# Side-chain changes in a minibinder against a DUF1311 domain-containing protein

The starting design is a 69-residue, three-helix minibinder that sits against a mostly helical surface of its target, a DUF1311 domain-containing protein from Gammaproteobacteria.

Target sequence: MRFLLVFNLVLMSFCAQAQEREIPEDCEVLEGWVTVWIDQVRQAREQIINLKMEGQAPDSDLESKYEYVKYESERFSKAFETRCNSQGFQAQN

Starting design: MNKEDFLKEFEERAKKMDPRSALYFVYSKFLDYLFDKVLENPEDLKEYEELEKLFKEMVKEVDEIEAKQ

The two are predicted to dock like this:
């Protein structure tokens, strides 16, 4: 049944979208990932600006990449600020 | 948002966290705002590029400090 194949593809897409990278509990590791995500956001922004300066718009793949890395950057940064920044304040001496 | 504000926020965060992380957090805050402005007003590109250059120079300084540790 051709509809069963389409139905399965939709389910697989939903499951893949539901799998998010786990936020590490180790604050040093989490801090490292925050830096990685912010740098990925920086790289995506550079590509978007370069296209705009050429009179072009980013395609849907670049827009999706930017939104994804921005989302992860915000998610990891919030977790770091909530869990680790308080610990860092207490332990930074 | 200018270089002076960027450096002041960096210094405040660096008291409380690793300098590399402080640099990236402040960069993310300042350039989130400027990126949206540049998309609407290309005249702001120069300000964006100046802060991007400052950030890259500071990353290089942090890298050199860490390599000596």
């Amino acid at each position: 049944m051709r509809f069963l194949l389409v139905f399965n593809l939709v389910l697989m897409s939903f499951c893949a979208q539901a799998q998010e990278r786990e936020i590490p509990e180790d604050c040093e590791v989490l801090e490292g990932w925050v830096t990685v995500w912010i740098d990925q956001v920086r790289q995506a922004r550079e590509q978007i600006i370069n296209l705009k300066m050429e009179g072009q718009a980013p395609d849907s793949d670049l827009e999706s990449k930017y939104e994804y890395v921005k989302y992860e950057s915000e998610r990891f940064s919030k977790a770091f600020e909530t869990r680790c920044n308080s610990q860092g304040f207490q332990a930074q001496n | 948002m200018n270089k002076e504000d960027f450096l002041k926020e960096f210094e405040e965060r660096a008291k409380k966290m690793d300098p590399r992380s402080a640099l990236y957090f402040v960069y993310s805050k300042f350039l989130d705002y400027l990126f949206d402005k540049v998309l609407e007003n290309p005249e702001d590109l120069k300000e964006y590029e100046e802060l991007e250059k400052l950030f890259k120079e500071m990353v290089k300084e942090v890298d050199e400090i860490e390599a000596k540790q």

The binder's second helix makes most of the contacts, running from target Glu31 and Phe80, past Ile38 and Arg45, to Lys52. Its first helix and the following loop lie near target Glu81 and Asn85, while its third helix faces target Arg42, Ile49 and Met53.

All structures and effects on binding described here are computed, not measured. Each variant is built on and compared with the baseline, the best design so far.

## 1. S21M

Binder Ser21, early in helix 2, rests against target Glu31 and hydrogen-bonds to it. Which tag fits the S21M variant: better, worse or tie?

Result: Better, by prediction, and S21M enters the baseline. Methionine gives up the hydrogen bond but touches target Glu31, Val34, Thr35 and Phe80, while binder Met17 loses contact with Phe80. The broader nonpolar packing probably outweighs these losses.

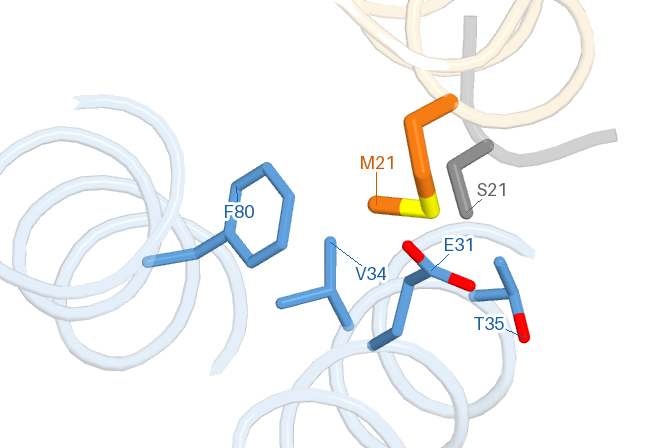
S21M beside target Glu31, Val34, Thr35 and Phe80, with the old side chain gray, the new one orange and target residues blue. These views use one predicted model apiece and draw its polar contacts as dashes; the description keeps to bonds found in a majority of the models.

## 2. F25Y

Binder Phe25, in helix 2, nestles among target Val34, Ser77, Phe80 and Glu81. What is F25Y likely to do to binding?

Result: Likely diminish it, so Phe25 stays. Tyrosine hydrogen-bonds to the backbone of target Ser77 and still meets Glu81, but leaves Val34 and Phe80. Binder Arg13 also loses its salt bridge to Glu81. Accommodating the hydroxyl may pull the ring from its nonpolar seat.

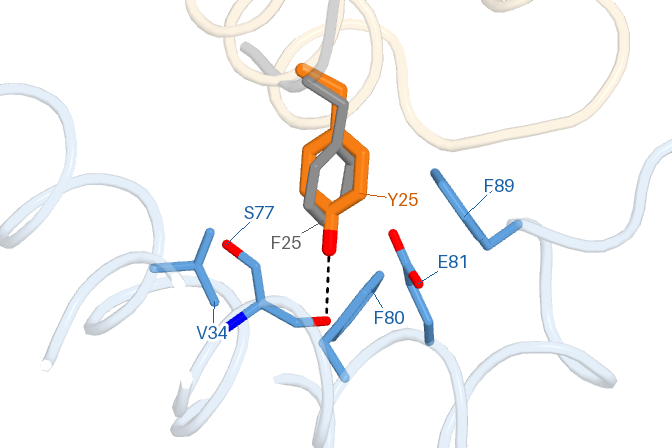
F25Y among target Val34, Ser77, Phe80 and Glu81.

## 3. M21E and Y24N

In helix 2, binder Met21 touches target Glu31, Val34, Thr35 and Phe80, and binder Tyr24 covers target Thr35 and Ile38. Should you expect M21E with Y24N to leave binding intact, or alter it?

Result: Expect it to become far worse; the baseline stands. The variant cannot be placed reliably on the target. A negative charge near Glu31 and the loss of an aromatic ring could both hurt, but their effects cannot be separated.

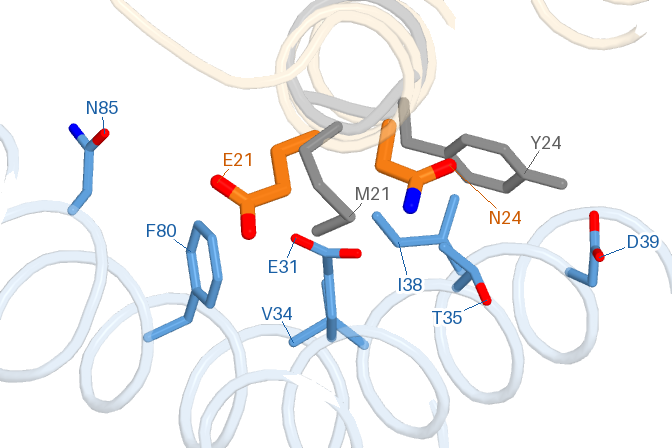
M21E and Y24N laid onto the baseline's pose, near target Glu31, Val34, Thr35, Ile38 and Phe80.

## 4. M17S and M21T

Binder Met17, in the loop after helix 1, leans on target Asn85, while binder Met21 spans target Glu31, Val34, Thr35 and Phe80. Is M17S with M21T better, worse or a tie?

Result: Worse in the prediction, so both methionines stay. Ser17 makes no lasting contact. Thr21 hydrogen-bonds to target Glu31 and touches Phe80, but misses Val34 and Thr35. Lost packing at either position may be responsible.

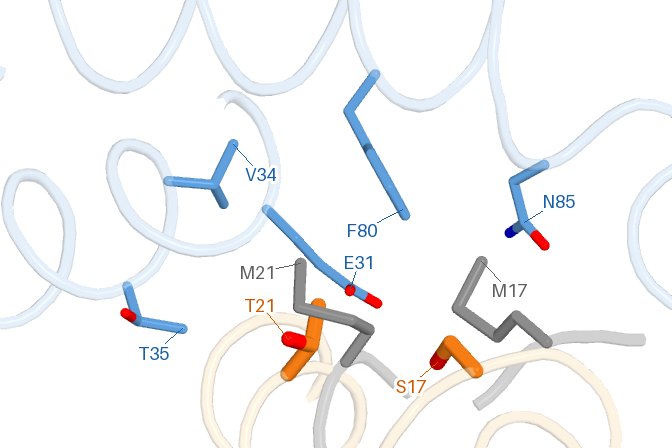
M17S and M21T with target Glu31, Val34, Thr35, Phe80 and Asn85.

## 5. F35I and L39Q

Farther along helix 2, binder Phe35 lies against target Arg45, Ile48, Ile49 and Tyr66, and the backbone of binder Leu39 hydrogen-bonds to target Lys52. What are F35I and L39Q together likely to do to binding?

Result: Likely diminish it greatly, and neither is kept. No dependable bound arrangement emerges. Branched isoleucine may fail to fill the ring's space, though this variant does not isolate that change.

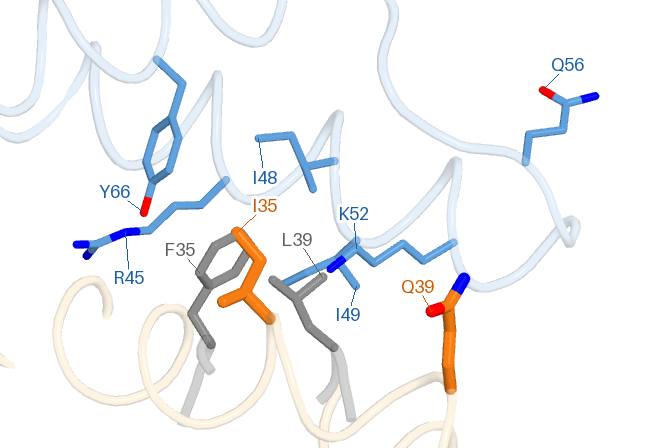
F35I and L39Q near target Arg45, Ile48, Ile49, Lys52 and Tyr66.

## 6. F35E

Binder Phe35 occupies the patch formed by target Arg45, Ile48, Ile49 and Tyr66. Should you expect F35E to preserve binding, or shift it?

Result: Expect a large shift for the worse, so Phe35 remains. The binder's position becomes uncertain. Although glutamate could in principle pair with target Arg45, the patch appears to need a broad ring, and burying a charge against isoleucines is costly.

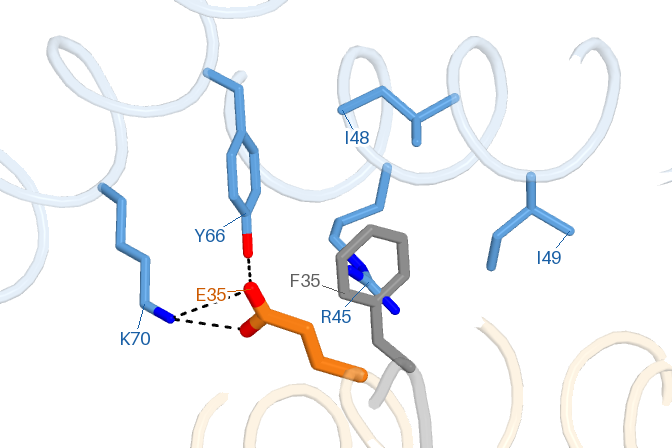
F35E facing target Arg45, Ile48, Ile49 and Tyr66.

## 7. M17I and L45I

Binder Met17 touches target Asn85 from the loop, and binder Leu45 touches target Met53 from helix 3. How would you tag M17I with L45I: better, worse or tie?

Result: A predicted tie, which leaves the baseline alone. Each isoleucine keeps its predecessor's partner, suggesting that these outlying positions accept another nonpolar side chain of similar size.

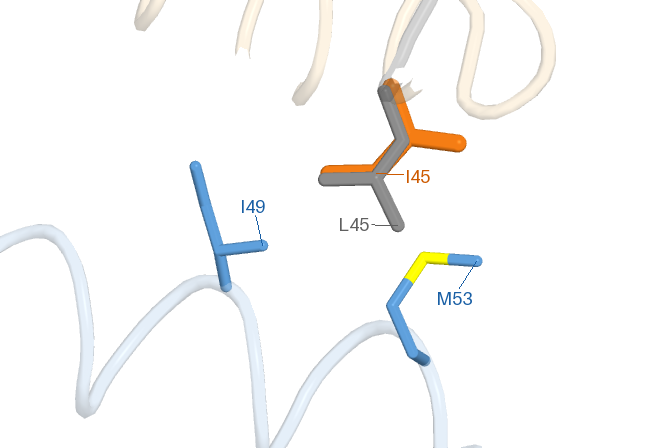
L45I beside target Ile49 and Met53.

## 8. S28F and P42Y

Binder Ser28, midway along helix 2, meets target Ile38. Binder Pro42, at the start of helix 3, only grazes target Met53. What are S28F and P42Y likely to do to binding?

Result: Likely weaken it, so both are dropped. Phe28 reaches target Ile38, Val41, Ser73 and Glu74, while Tyr42 adds packing and hydrogen bonding at target Lys52 and Met53. Binder Tyr24 and Phe55 also gain contacts, but binder Phe25 leaves target Val34. The contacts do not readily explain the decline; the added bulk may strain the fit.

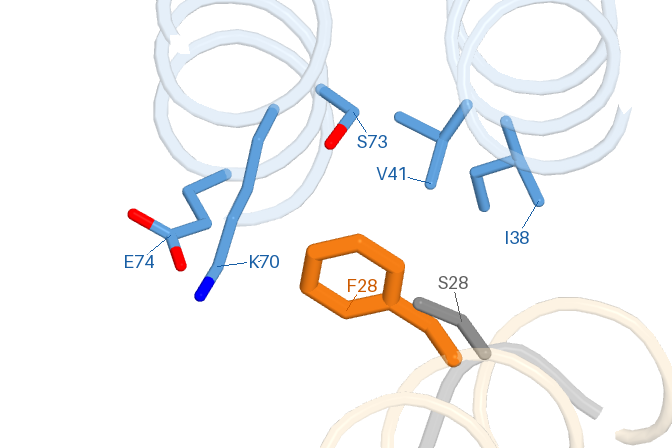
S28F among target Ile38, Val41, Ser73 and Glu74.

## 9. K16S

Binder Lys16, at the end of helix 1, just brushes target Asn85 in the baseline. Should you expect K16S to leave binding intact, or alter it?

Result: Expect it to stay about intact; the change is not adopted. The backbone of Ser16 hydrogen-bonds to target Ser86, with no evident benefit. The lysine side chain seems to contribute little.

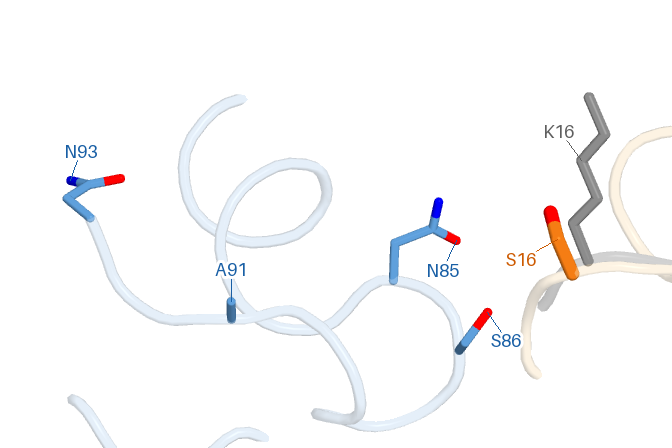
K16S near target Asn85, Ser86, Ala91 and Asn93.

## 10. K15T and D18S

Binder Lys15, in helix 1, has no regular partner on the target. In the adjoining loop, binder Asp18 holds its negative charge near target Glu31. Is K15T with D18S better, worse or a tie?

Result: Better, as computed, and both join the baseline. Thr15 lightly touches target Ser86, and Ser18 grazes target Glu31. Binder Lys16 gains a backbone-to-backbone hydrogen bond with Ser86, and binder Met17 and Leu39 settle against target Phe80 and Lys52, respectively. Relief of charge repulsion is a plausible cause, but neither change is tested alone.

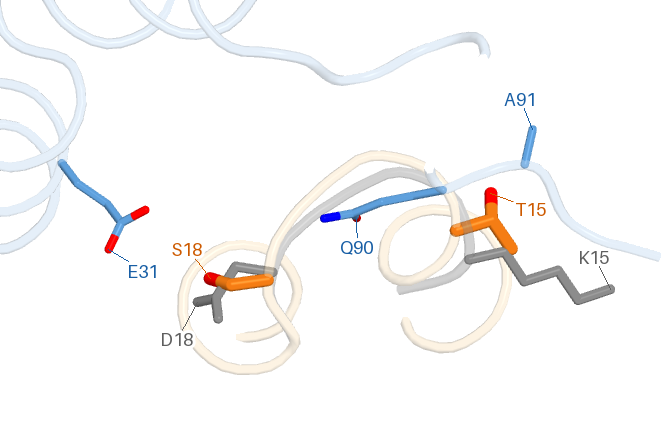
K15T and D18S with target Glu31, Gln90 and Ala91.

## 11. E52S

Binder Glu52, in helix 3, lies against target Arg42. What is E52S likely to do to binding?

Result: Likely diminish it, so Glu52 stays. Serine only skims target Arg42 and Glu46, and binder Tyr27 loses contact with target Ile38. A long acidic side chain probably suits the arginine in both reach and charge.

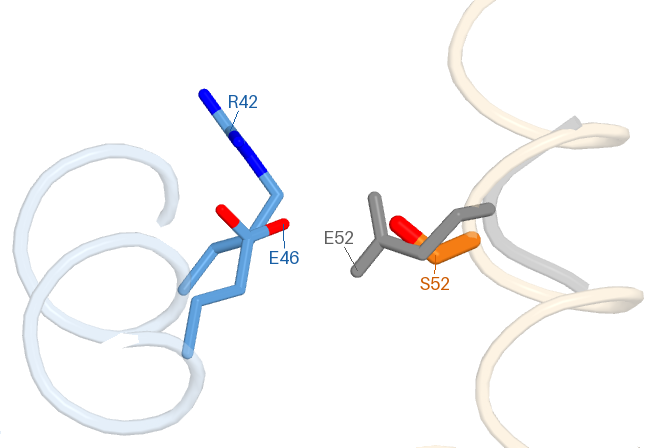
E52S opposite target Arg42 and Glu46.

## 12. L31G

Binder Leu31, within helix 2, also rests on target Arg42. Should you expect L31G to preserve binding, or shift it?

Result: Expect a shift for the better; L31G is carried forward. Gly31 scarcely reaches target Arg45. Binder Ser18 gains a hydrogen bond to target Glu31, and binder Met17 and Arg20 meet target Asn85 and Thr35, respectively, while binder Met21, Ser28 and Leu39 lose some packing. Removing bulk may let the helix resettle, but glycine usually destabilizes helices, and these mixed contacts give no clear explanation.

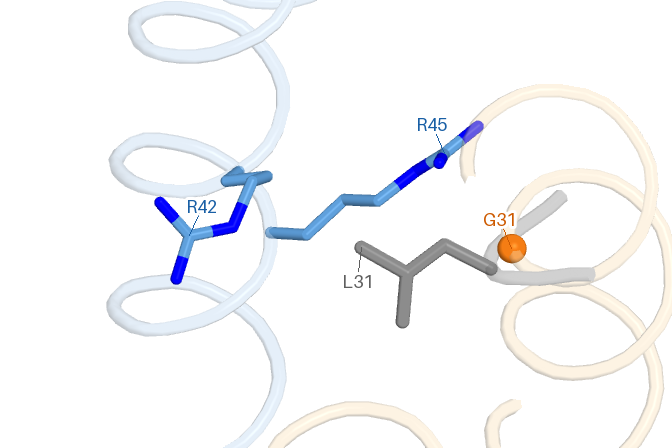
L31G beside target Arg42 and Arg45.

## 13. R13Q and D32P

Binder Arg13, in helix 1, forms a salt bridge with target Glu81. Binder Asp32, in helix 2, bridges target Arg45 and Lys70, close to the like-charged Glu74. Which tag fits R13Q with D32P: better, worse or tie?

Result: Far worse, by prediction, and the baseline holds. Gln13 has no stable partner, Pro32 merely rests on target Arg45, and binder Phe25 leaves target Ser77 and Phe80. Lost salt bridges and proline's tendency to distort a helix could both contribute.

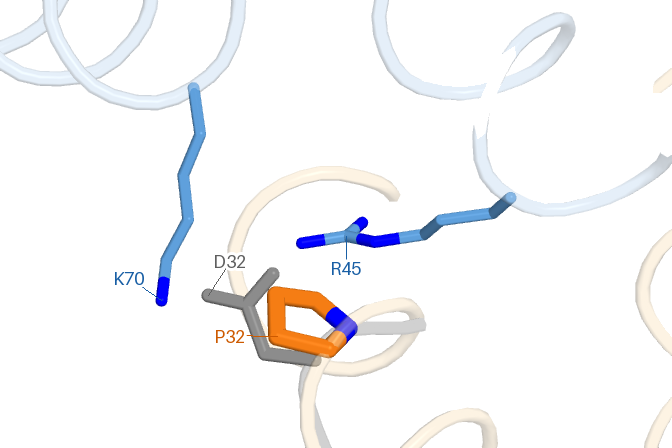
D32P with target Arg45 and Lys70.

## 14. F35Y

Binder Phe35 still contacts target Arg45, Ile48, Ile49 and Tyr66. What is F35Y likely to do to binding?

Result: Likely almost nothing, so Phe35 is retained. Tyrosine keeps all those partners except Ile48, while binder Met17 parts from target Asn85. The aromatic ring appears to be what matters, and a hydroxyl is tolerated here, unlike at binder position 25.

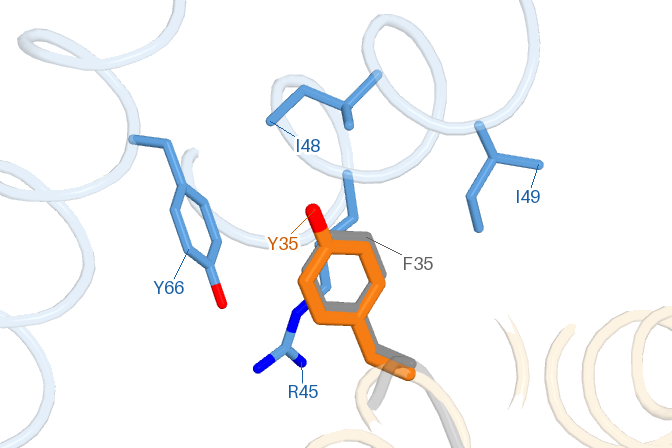
F35Y against target Arg45, Ile48, Ile49 and Tyr66.

## 15. K16H

Binder Lys16 now makes only glancing contact with target loop residues Asn85, Ser86 and Gln87. Should you expect K16H to leave binding intact, or alter it?

Result: Expect it to remain about intact; the baseline is unchanged. His16 leans on target Asn85 as binder Met17 loses that contact. Together with K16S, this suggests a permissive position at the rim.

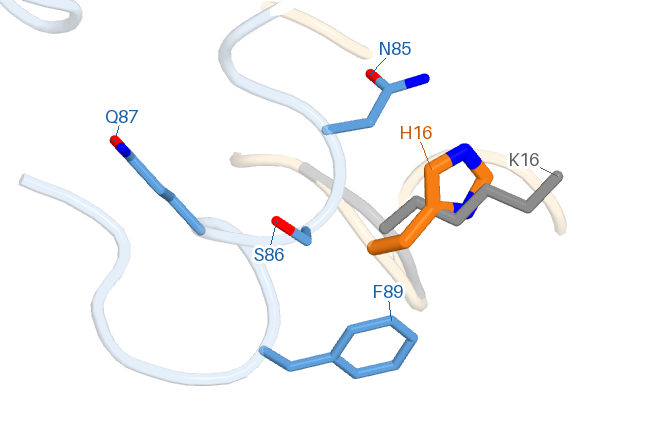
K16H near target Asn85, Ser86, Gln87 and Phe89.

## 16. F35W and L39Q

Binder Phe35 sits among target Arg45, Ile48, Ile49 and Tyr66, and binder Leu39 hydrogen-bonds through its backbone to target Lys52. Is F35W with L39Q better, worse or a tie?

Result: A computed tie, and neither is adopted. Trp35 covers the same patch and hydrogen-bonds to target Tyr66, while Gln39 bonds to target Lys52. Losses elsewhere, including binder Ser18's bond to target Glu31, may offset the gains. Tolerance of L39Q here points toward F35I as the problem in variant 5, without proving it.

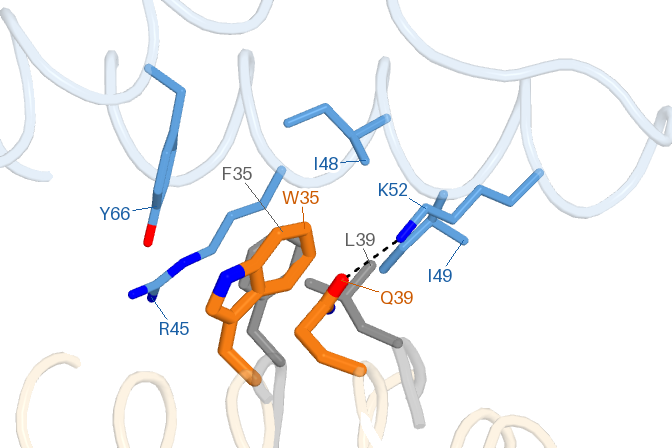
F35W and L39Q with target Arg45, Ile48, Ile49, Lys52 and Tyr66.

## 17. D32W

Binder Asp32 pairs with target Arg45 and Lys70, with the target's acidic Glu74 nearby. What is D32W likely to do to binding?

Result: Likely reduce it, so Asp32 stays. Tryptophan lies against target Lys70 but cannot form salt bridges. Those charge pairs seem worth more than the new packing and any relief of repulsion from Glu74.

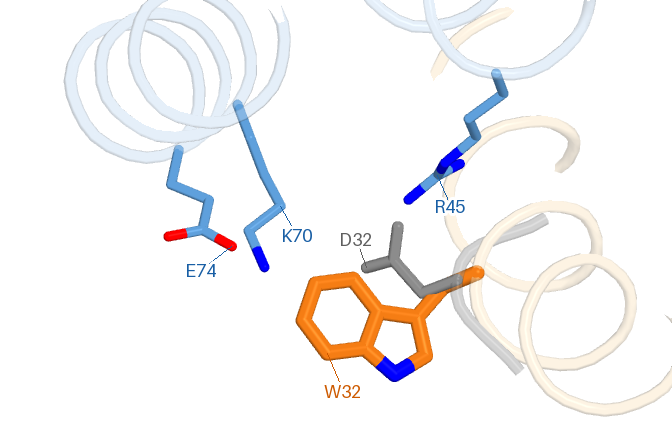
D32W among target Arg45, Lys70 and Glu74.

## 18. K56A

Binder Lys56, in helix 3, places a positive charge near target Arg42. Should you expect K56A to preserve binding, or shift it?

Result: Expect binding to be roughly preserved; the baseline stands. Alanine makes no lasting contact, and binder Met17 slips off target Asn85. Any repulsion is probably mild, since a flexible lysine can turn toward solvent.

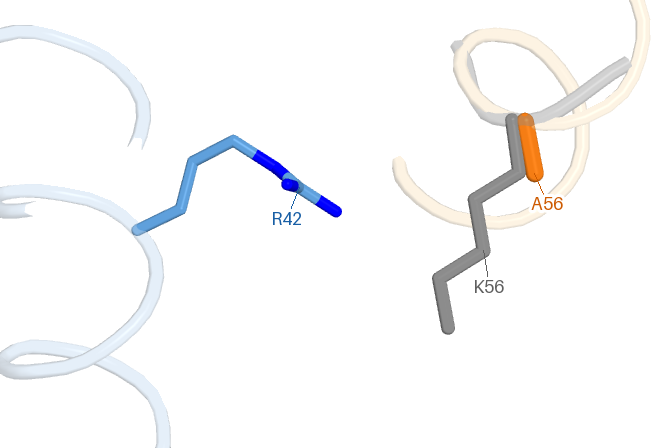
K56A near target Arg42.

## 19. F25L and E57D

Binder Phe25 now touches target Ser77, Phe80 and Glu81, while binder Glu57, in helix 3, has no consistent target contact. How would you tag F25L with E57D: better, worse or tie?

Result: A predicted tie, so neither is kept. Leu25 holds target Phe80 and Glu81, and Asp57 remains unengaged. Binder Ser28 regains target Ile38, while binder Met17 leaves target Asn85 and binder Ser18 loses its hydrogen bond. Position 25 may need nonpolar bulk more than a ring.

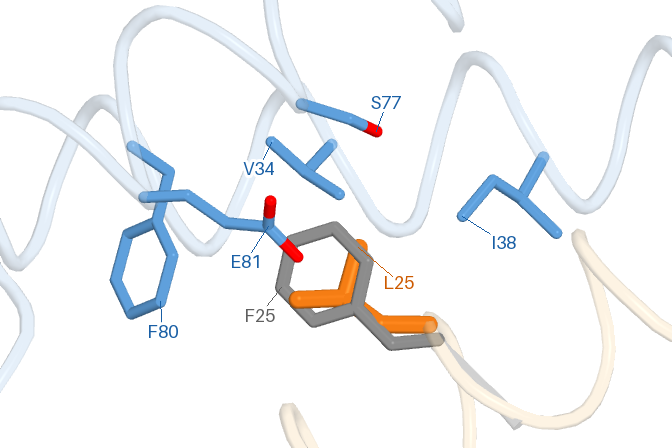
F25L with target Val34, Ile38, Ser77, Phe80 and Glu81.

## The best design

The best design carries K15T, D18S, S21M and L31G. It is predicted to bind far better than the start, and its interface is modelled with confidence.

Final sequence: MNKEDFLKEFEERATKMSPRMALYFVYSKFGDYLFDKVLENPEDLKEYEELEKLFKEMVKEVDEIEAKQ

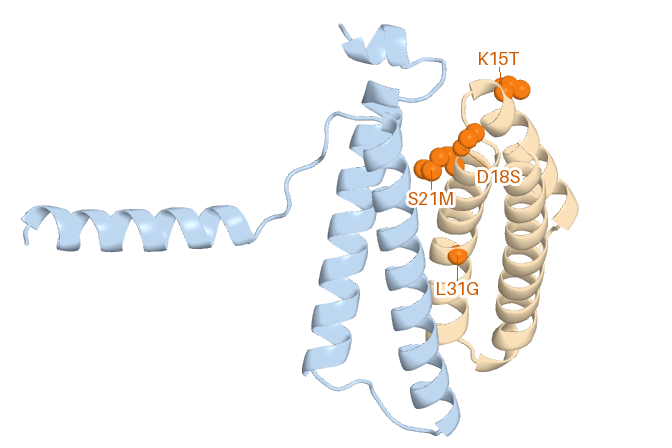
The final complex, with the target pale blue, the binder pale orange and side chains that differ from the start as orange spheres.

## What this target wants from a binder

The predictions favor nonpolar anchors along binder helix 2. Position 21 does best with methionine against target Val34 and Phe80, and position 25 suits phenylalanine or, apparently, leucine. Position 35 favors an aromatic ring against target Arg45, Ile49 and Tyr66. Between them, binder Tyr24 and Tyr27 cover target Ile38.

They also favor complementary charges: binder Asp32 facing target Arg45 and Lys70, binder Glu52 facing target Arg42, and possibly binder Arg13 facing target Glu81. A neutral residue at binder position 18 looks preferable near target Glu31, though that evidence comes from paired changes. Glycine outranks leucine at binder position 31, while positions 16, 45 and 56 tolerate the replacements tried.

The predictions argue against glutamate at binder position 35, tyrosine at 25, and giving up the acids at 32 or 52. Less directly, they discourage polar residues at 21, proline within helix 2, and large rings added together at 28 and 42, where extra contacts come with weaker predicted binding.